# Mutating a minibinder against a bacterial NMT1/THI5-like protein

Target, an NMT1/THI5-like protein from bacteria: MRIAISALRRLVAALGARSRQLGLAALGLTSLVGSAAADPQLEKTEIRYQGWAGQVTFIELADDLGYLAPLKLKWVGNTISGPQDIQTVVTGDIDIGGAFYGAIIKLIAAKAPIKAVVGYYGSDDNTYSGYYVKEDSPIKTARDLIGKKVAVNTLGAHHEFVLREYLARNGLTPAEAKQVTLVAIPPVTGEQALRQGQVELSTLGGVLRDKALERGGIRRLFADTDVFGNFTGGAYVLRDKFIKDNPNTSPS

Starting minibinder: SRRQRRVEKIKRKYSGGNKEKDKEFDLFKKAFLEKHGVAPDAPLSDEIVIEFFLAFYREFFGFQ

Backbone model:
């Protein structure tokens, strides 16, 4: 369906100017499918997706903004995680799903027939998530986090994945890494949780990071970009067969 | 405005009417608008709504 792929490409264009971390999306988008071979009667006007409890997804925002017209979204339920969402794309129960790039890379490495087609955020020198301690904290190395509390926004997501990789790369065993306690807290309270001693390390990003740094008295132990470079982020994926059966109407 | 209604829709879906989550959202929105030099009552462009959503999603959900 040329309309469906064109709508997704418009979304990529609108979001691509904001994100410099589209490496996986570029790999998915460089596969040309001959539009002359497409059967227009097979193009879908409806895309099945899963929502998330307590949030608006990127595809829902795109629909609200009119970027998907005339394509319609069909909500089929809620997912519990990014990896579950993209696995449901693999099974064919939905058409589009999203996850952080680590989950997408894992499935692509396992030969799942999916492509990343829309990158919706990433991290770089400006947008990174930083892991902060108080300036006078004795914490200097990953080993100093053993027995300590670390504030993250969500368990089982990017902040935790970055932390676990940081700990492993700096020589912590799995048993030692288990002694680092993750505490899920609202992002707007992360700075004060650190300053008041509720946690020893807090994850801060974006405007909240910038405001905390302006107040001073904190220092960065590491950032997500120190661990994974500028390719950390998330993307939407489609099945290869869905792309083949629904080719876009516009060259990229 | 339509764009302000979209930001309010994001808020309601995040909070589900929970007052602590409303407060969290409003604090983040205030910080975001201040950084971008946008007055609290100014009309929002599509670009600002997209930037706000990306910033909010990144900080509250962290690449799920």
């Amino acid at each position: 369906m040329r309309i469906a792929i064109s709508a997704l490409r418009r979304l990529v264009a609108a979001l691509g100017a904001r994100s410099r971390q589209l490496g996986l999306a570029a790999l998915g988008l460089t596969s040309l499918v001959g539009s002359a071979a497409a059967d227009p009667q097979l193009e879908k006007t409806e895309i099945r997706y899963q929502g998330w409890a307590g949030q608006v997804t990127f595809i829902e925002l795109a629909d609200d903004l009119g970027y998907l017209a005339p394509l319609k979204l069909k909500w089929v339920g809620n997912t519990i995680s990014g990896p579950q969402d993209i696995q449901t794309v693999v099974t064919g129960d939905i058409d589009i799903g999203g996850a952080f790039y680590g989950a997408i890379i894992k499935l692509i490495a396992a030969k799942a027939p999916i492509k990343a087609v829309v990158g919706y955020y990433g991290s770089d020198d400006n947008t990174y998530s930083g892991y902060y301690v108080k300036e006078d904290s004795p914490i200097k190395t990953a080993r100093d986090l053993i027995g300590k509390k670390v504030a993250v926004n969500t368990l089982g997501a990017h902040h935790e994945f970055v932390l676990r990789e940081y700990l492993a790369r700096n020589g912590l065993t799995p048993a030692e890494a288990k002694q680092v306690t993750l505490v899920a807290i609202p992002p707007v309270t992360g700075e004060q949780a650190l300053r008041q001693g509720q946690v020893e390390l807090s994850t801060l990003g974006g405007v909240l990071r910038d405001k905390a740094l302006e107040r001073g008295g904190i220092r960065r132990l590491f950032a997500d970009t120190d661990v994974f470079g500028n390719f950390t982020g998330g993307a939407y994926v489609l099945r290869d067969k869905f792309i083949k059966d629904n080719p876009n109407t516009s060259p990229s | 405005s339509r764009r302000q209604r979209r930001v309010e829709k994001i808020k309601r879906k995040y909070s589900g009417g929970n007052k602590e989550k409303d407060k969290e959202f409003d604090l983040f929105k205030k910080a975001f608008l201040e950084k971008h030099g946008v007055a609290p009552d100014a009309p929002l462009s599509d670009e600002i709504v997209i930037e706000f959503f990306l910033a909010f999603y990144r900080e509250f959900f962290g690449f799920q």

The structures, and every verdict on whether a mutation helps, harms or maintains binding, are computed rather than measured.

## 1. Y14G + D46W

Q: How does Y14G + D46W compare with the starting design?

A: It scores far below, so the start remains the working design. Binder Tyr14, in helix 1, only grazes target Gly54, and Asp46, in helix 3, lightly touches target Leu65 and Tyr67. The variant cannot be placed reliably. Glycine may destabilize the helix, or tryptophan may crowd the interface, but their effects cannot be separated.

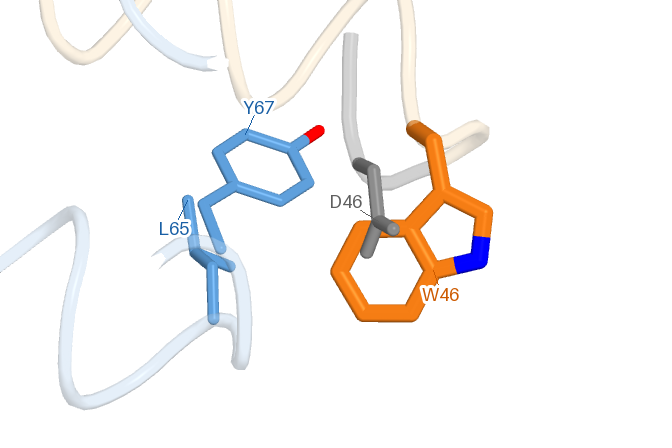
D46W is overlaid on the earlier pose near target Leu65 and Tyr67, with the old side chain gray, the new one orange and target residues blue. Dashes in these pictures mark polar contacts in a single prediction; the text follows the consensus of the predictions, so the two can differ.

## 2. F63L

Q: What does F63L do in the binder's terminal loop?

A: It is predicted to be tolerated, without benefit, and is not kept. Phe63 rests against target Tyr121, Gly122 and His158, whereas leucine meets target Tyr120. Both hydrogen-bond to Tyr121 through their backbone, which may ease the exchange.

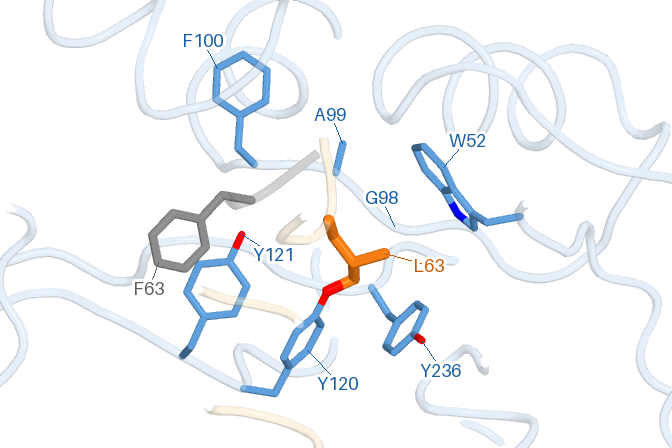
F63L is shown with target Phe100, Tyr120 and Tyr121.

## 3. K13T

Q: How does K13T, in helix 1, fare?

A: The design scores about level, and Lys13 stays. Threonine loses lysine's hydrogen bond to the backbone of target Gln55, but still touches Gln55 and Val56 and adds Gly54. The extra packing may offset the lost bond.

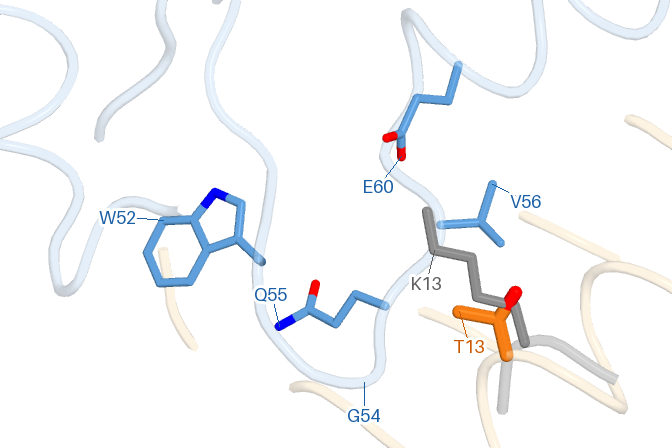
K13T is shown beside target Gly54, Gln55 and Val56.

## 4. V49F + Q64V

Q: What follows from V49F + Q64V?

A: The modelled interaction hardly changes, and neither mutation is kept. In helix 3, Val49 only brushes target Leu61, while phenylalanine lies against Leu61 and Leu65. At the binder's tip, Val64 retains glutamine's contact with target Trp52 and adds Ser81, Gly82 and Ala157. More contact does not automatically make a better design.

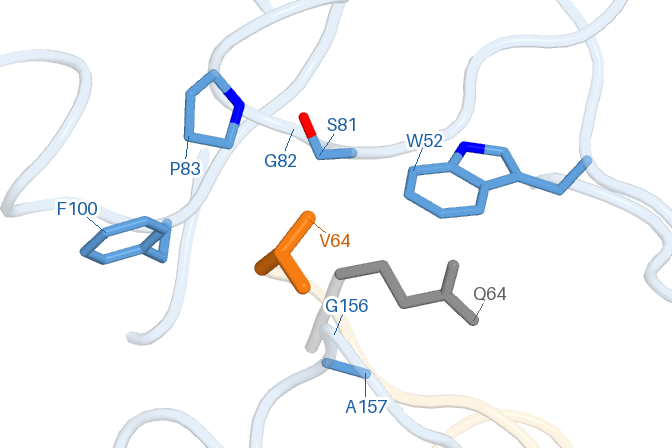
Q64V is shown among target Trp52, Ser81, Gly82 and Ala157.

## 5. I50Y

Q: What is the effect of I50Y, in helix 3?

A: It is predicted to be damaging, so Ile50 stays. Isoleucine nestles against target Leu65 and Tyr67, while the tyrosine variant has no dependable modelled position. A larger ring with a polar tip may fit this hydrophobic patch poorly.

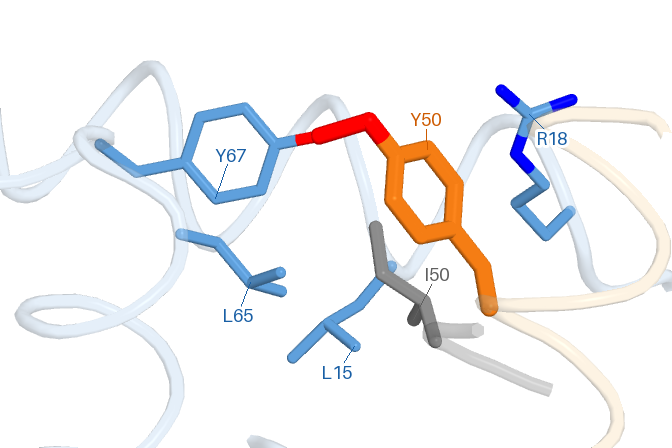
I50Y is shown near target Leu65 and Tyr67.

## 6. Y57R

Q: Where does Y57R, in helix 3, place the design?

A: It scores above the working design and replaces it. Tyr57 lies against target Gln55 and Phe58, whereas arginine hydrogen-bonds to target Gln55 and Tyr236. A long, flexible donor seems to suit these polar groups. Elsewhere, binder Asp46 gains contact with target Tyr67, and binder Ile50 and Glu51 with target Ala4.

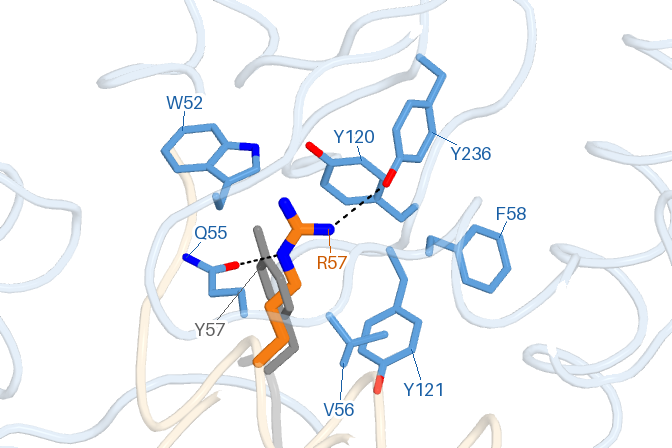
Y57R is shown with target Gln55, Phe58 and Tyr236.

## 7. K9R

Q: Does K9R, in helix 1, alter the prediction?

A: The modelled interaction holds steady, and Lys9 is retained. Both side chains form a salt bridge with target Asp64, as their shared positive charge allows. Arginine also reaches target Val56, with no evident benefit.

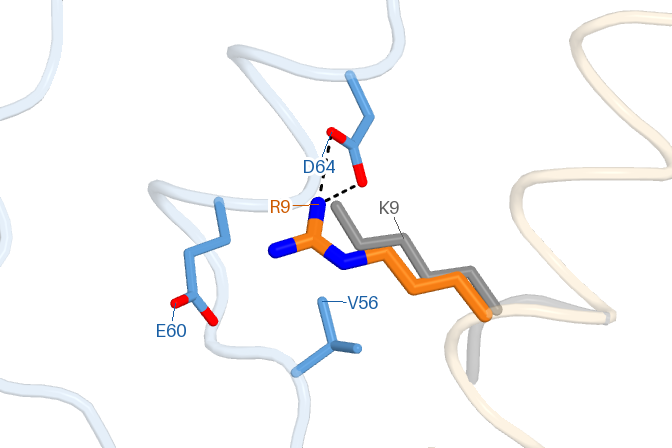
K9R is shown with target Val56, Glu60 and Asp64.

## 8. R3N + A31L

Q: What happens with R3N + A31L?

A: The modelled interaction gets stronger, and both mutations join the working design. Binder position 3, in helix 1, only skims target Leu65 before and after. In helix 2, Leu31 touches target Lys211 as alanine does, perhaps covering more of its hydrocarbon stem.

Binder Arg6 gains a salt bridge to target Asp64 and contact with Leu65. Meanwhile, binder Lys9 and Glu34 lose their salt bridges, and Arg57 loses its bond to target Tyr236. Neither mutation can be credited alone.

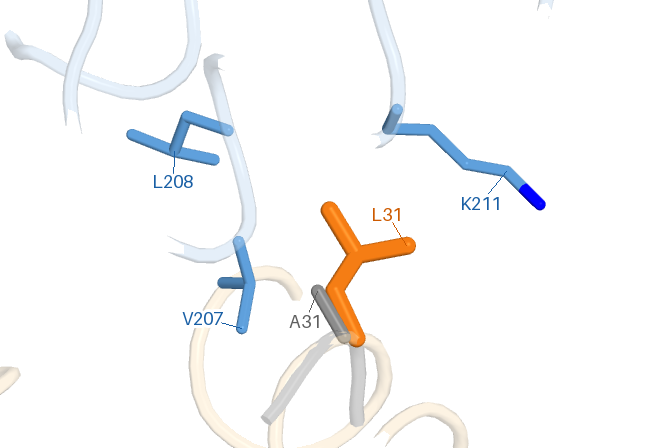
A31L is shown beside target Val207, Leu208 and Lys211.

## 9. V49W + F63N

Q: How does V49W + F63N compare?

A: It scores below the working design and is dropped. Binder Trp49 touches target Leu61, as valine does. Binder Asn63 keeps contact with target Tyr121 and adds a backbone hydrogen bond to it, but loses phenylalanine's contact with Gly233. Binder Asp46 also loses its bond to target Tyr67. Excess bulk at 49 or reduced hydrophobic surface at 63 could be responsible.

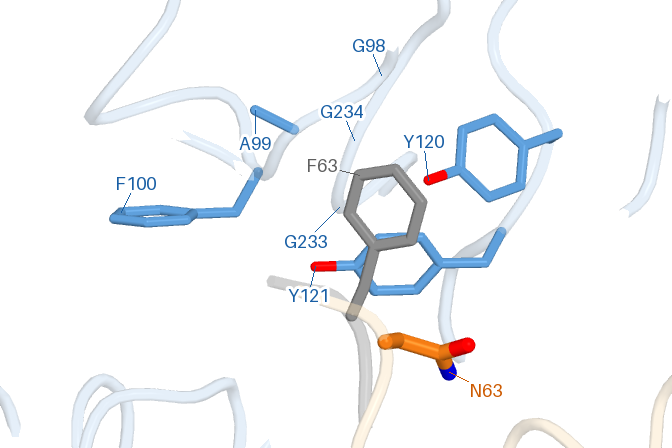
F63N is shown with target Phe100, Tyr121 and Gly233.

## 10. R58Q

Q: What does R58Q do in helix 3?

A: The mutation is predicted to be tolerated, but brings no gain and is left out. Arg58 hydrogen-bonds to target Ser123 and the backbones of Gly122 and Thr127; the shorter glutamine keeps only the Thr127 bond. Binder Leu54 takes over contact with target Tyr121, possibly compensating.

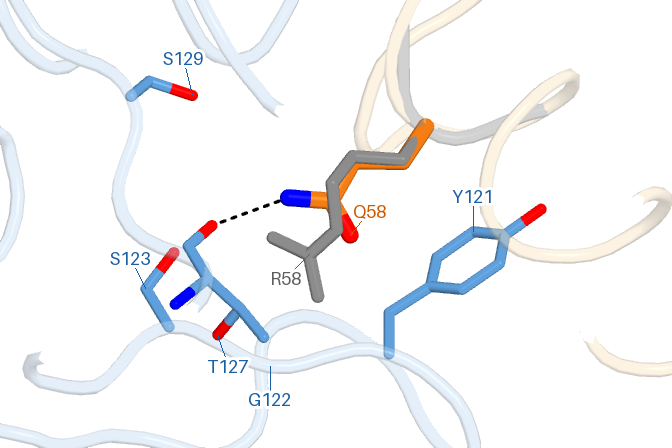
R58Q is shown near target Gly122, Ser123 and Thr127.

## 11. R58Q + Q64H

Q: What comes of R58Q + Q64H?

A: This pair scores on a par with the working design, which is unchanged. Binder Gln58 again keeps the bond to target Thr127, and its backbone bonds to target Asn153. Binder His64 still touches target Trp52, while its backbone hydrogen bond moves from target Gly82 to Phe100. The tail appears adaptable.

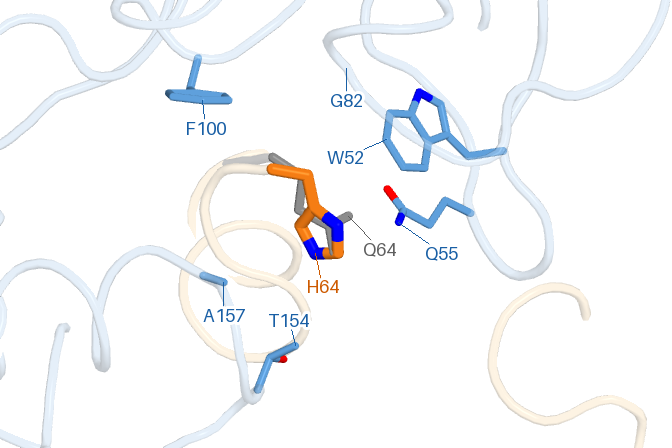
Q64H is shown with target Trp52, Gly82 and Phe100.

## 12. I10V + R57M

Q: How does the design respond to I10V + R57M?

A: The modelled interaction gets weaker, and both mutations are discarded. In helix 1, Val10 preserves isoleucine's contact with target Val56. Binder Met57 touches target Gln55 but lacks arginine's hydrogen bond to it, and binder Asp46 loses its bond to target Tyr67. This fits a preference for arginine at 57, though the smaller valine may contribute.

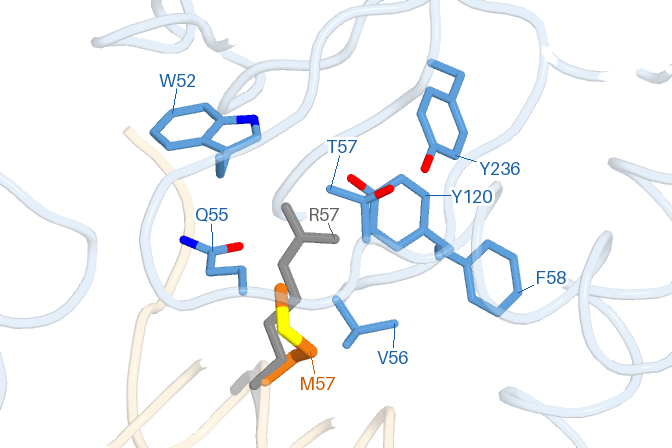
R57M is shown beside target Gln55, Phe58 and Tyr236.

## 13. F60L

Q: What is predicted for F60L, in helix 3?

A: It is predicted to be severely damaging, so Phe60 stays. Both residues touch target Pro187, so that contact alone does not explain the drop. An aromatic face may stack on proline better than leucine can. Binder Glu59 and Gln64 also lose backbone hydrogen bonds to target Asn153 and Gly82, although other contacts form.

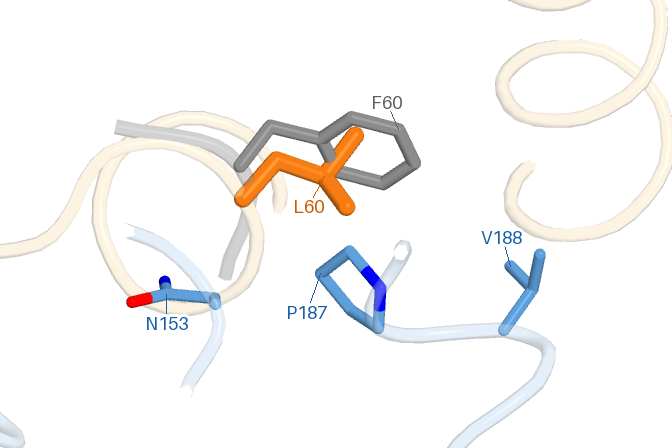
F60L is shown with target Asn153, Pro187 and Val188.

## 14. F53N

Q: How does F53N, in helix 3, turn out?

A: It is predicted to be advantageous and enters the working design. Phe53 lies against target Val56, Thr57, Phe58 and Leu61. Asparagine keeps the Leu61 contact and hydrogen-bonds to the backbone of Val56. Satisfying that backbone group may be worth more than the ring's broader packing.

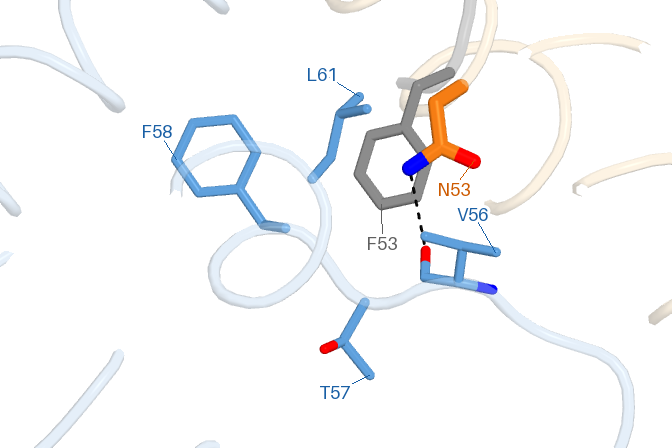
F53N is shown among target Val56, Thr57, Phe58 and Leu61.

## 15. K11F

Q: What does K11F do in helix 1?

A: The variant scores below the working design and is set aside. Neither residue touches the target consistently, so contacts offer no explanation. Replacing a charge with a hydrophobic ring might affect the binder's own fold.

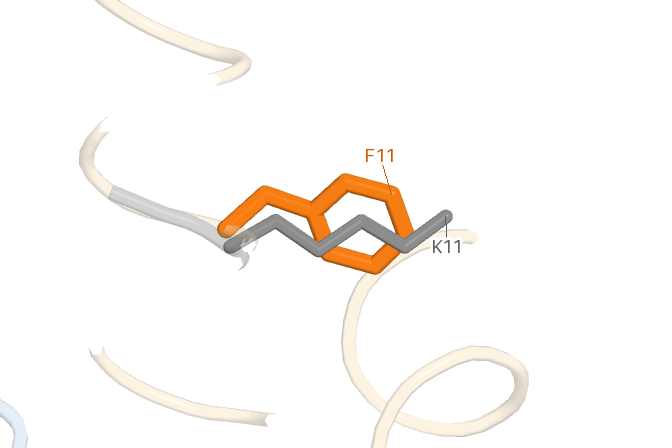
K11F is shown with no target residue close enough to draw.

## 16. K13R

Q: How does K13R, in helix 1, compare?

A: The modelled interaction stays much the same, and Lys13 remains. Arginine preserves lysine's contacts with target Gly54, Gln55 and Val56, including the bond to the Gln55 backbone. It adds a salt bridge to target Glu60, whose value may be offset by the cost of shedding water.

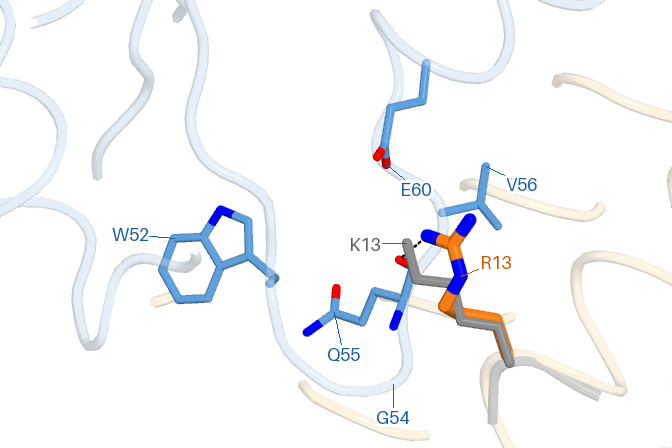
K13R is shown with target Gln55, Val56 and Glu60.

## What the predictions favor

The best design carries R3N + A31L + F53N + Y57R and scores far above the start, with a confidently predicted interface.

Its sequence: SRNQRRVEKIKRKYSGGNKEKDKEFDLFKKLFLEKHGVAPDAPLSDEIVIEFNLAFRREFFGFQ

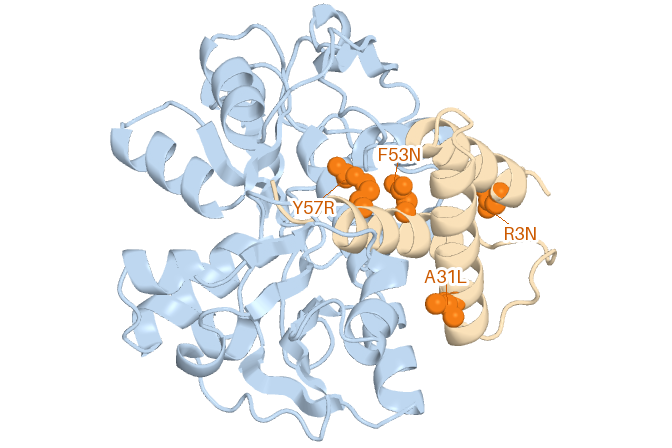
The whole complex shows the target in pale blue and the binder in pale orange, with side chains that differ from the start as orange spheres.

Helix 3 carries much of the modelled interface. The predictions favor hydrogen-bond donors facing the target loop around Gln55 and Val56, namely asparagine at 53 and arginine at 57. They also favor phenylalanine at 60 against target Pro187, and a compact hydrophobic isoleucine at 50 beside target Leu65.

In helix 2, Leu27 and Phe28 cover target Val188, Val207 and Leu208. Binder Leu31, favored jointly with Asn3, meets target Lys211. Positive charges on binder Arg6 and Lys35 pair with target Asp64 and Asp210. Binder positions 9, 13, 58 and 64 accept the alternatives tried, and 63 accepts leucine.

The predictions argue against leucine at 60, tyrosine at 50 and phenylalanine at 11. They also disfavor Y14G + D46W, V49W + F63N and I10V + R57M, each judged only as a pair.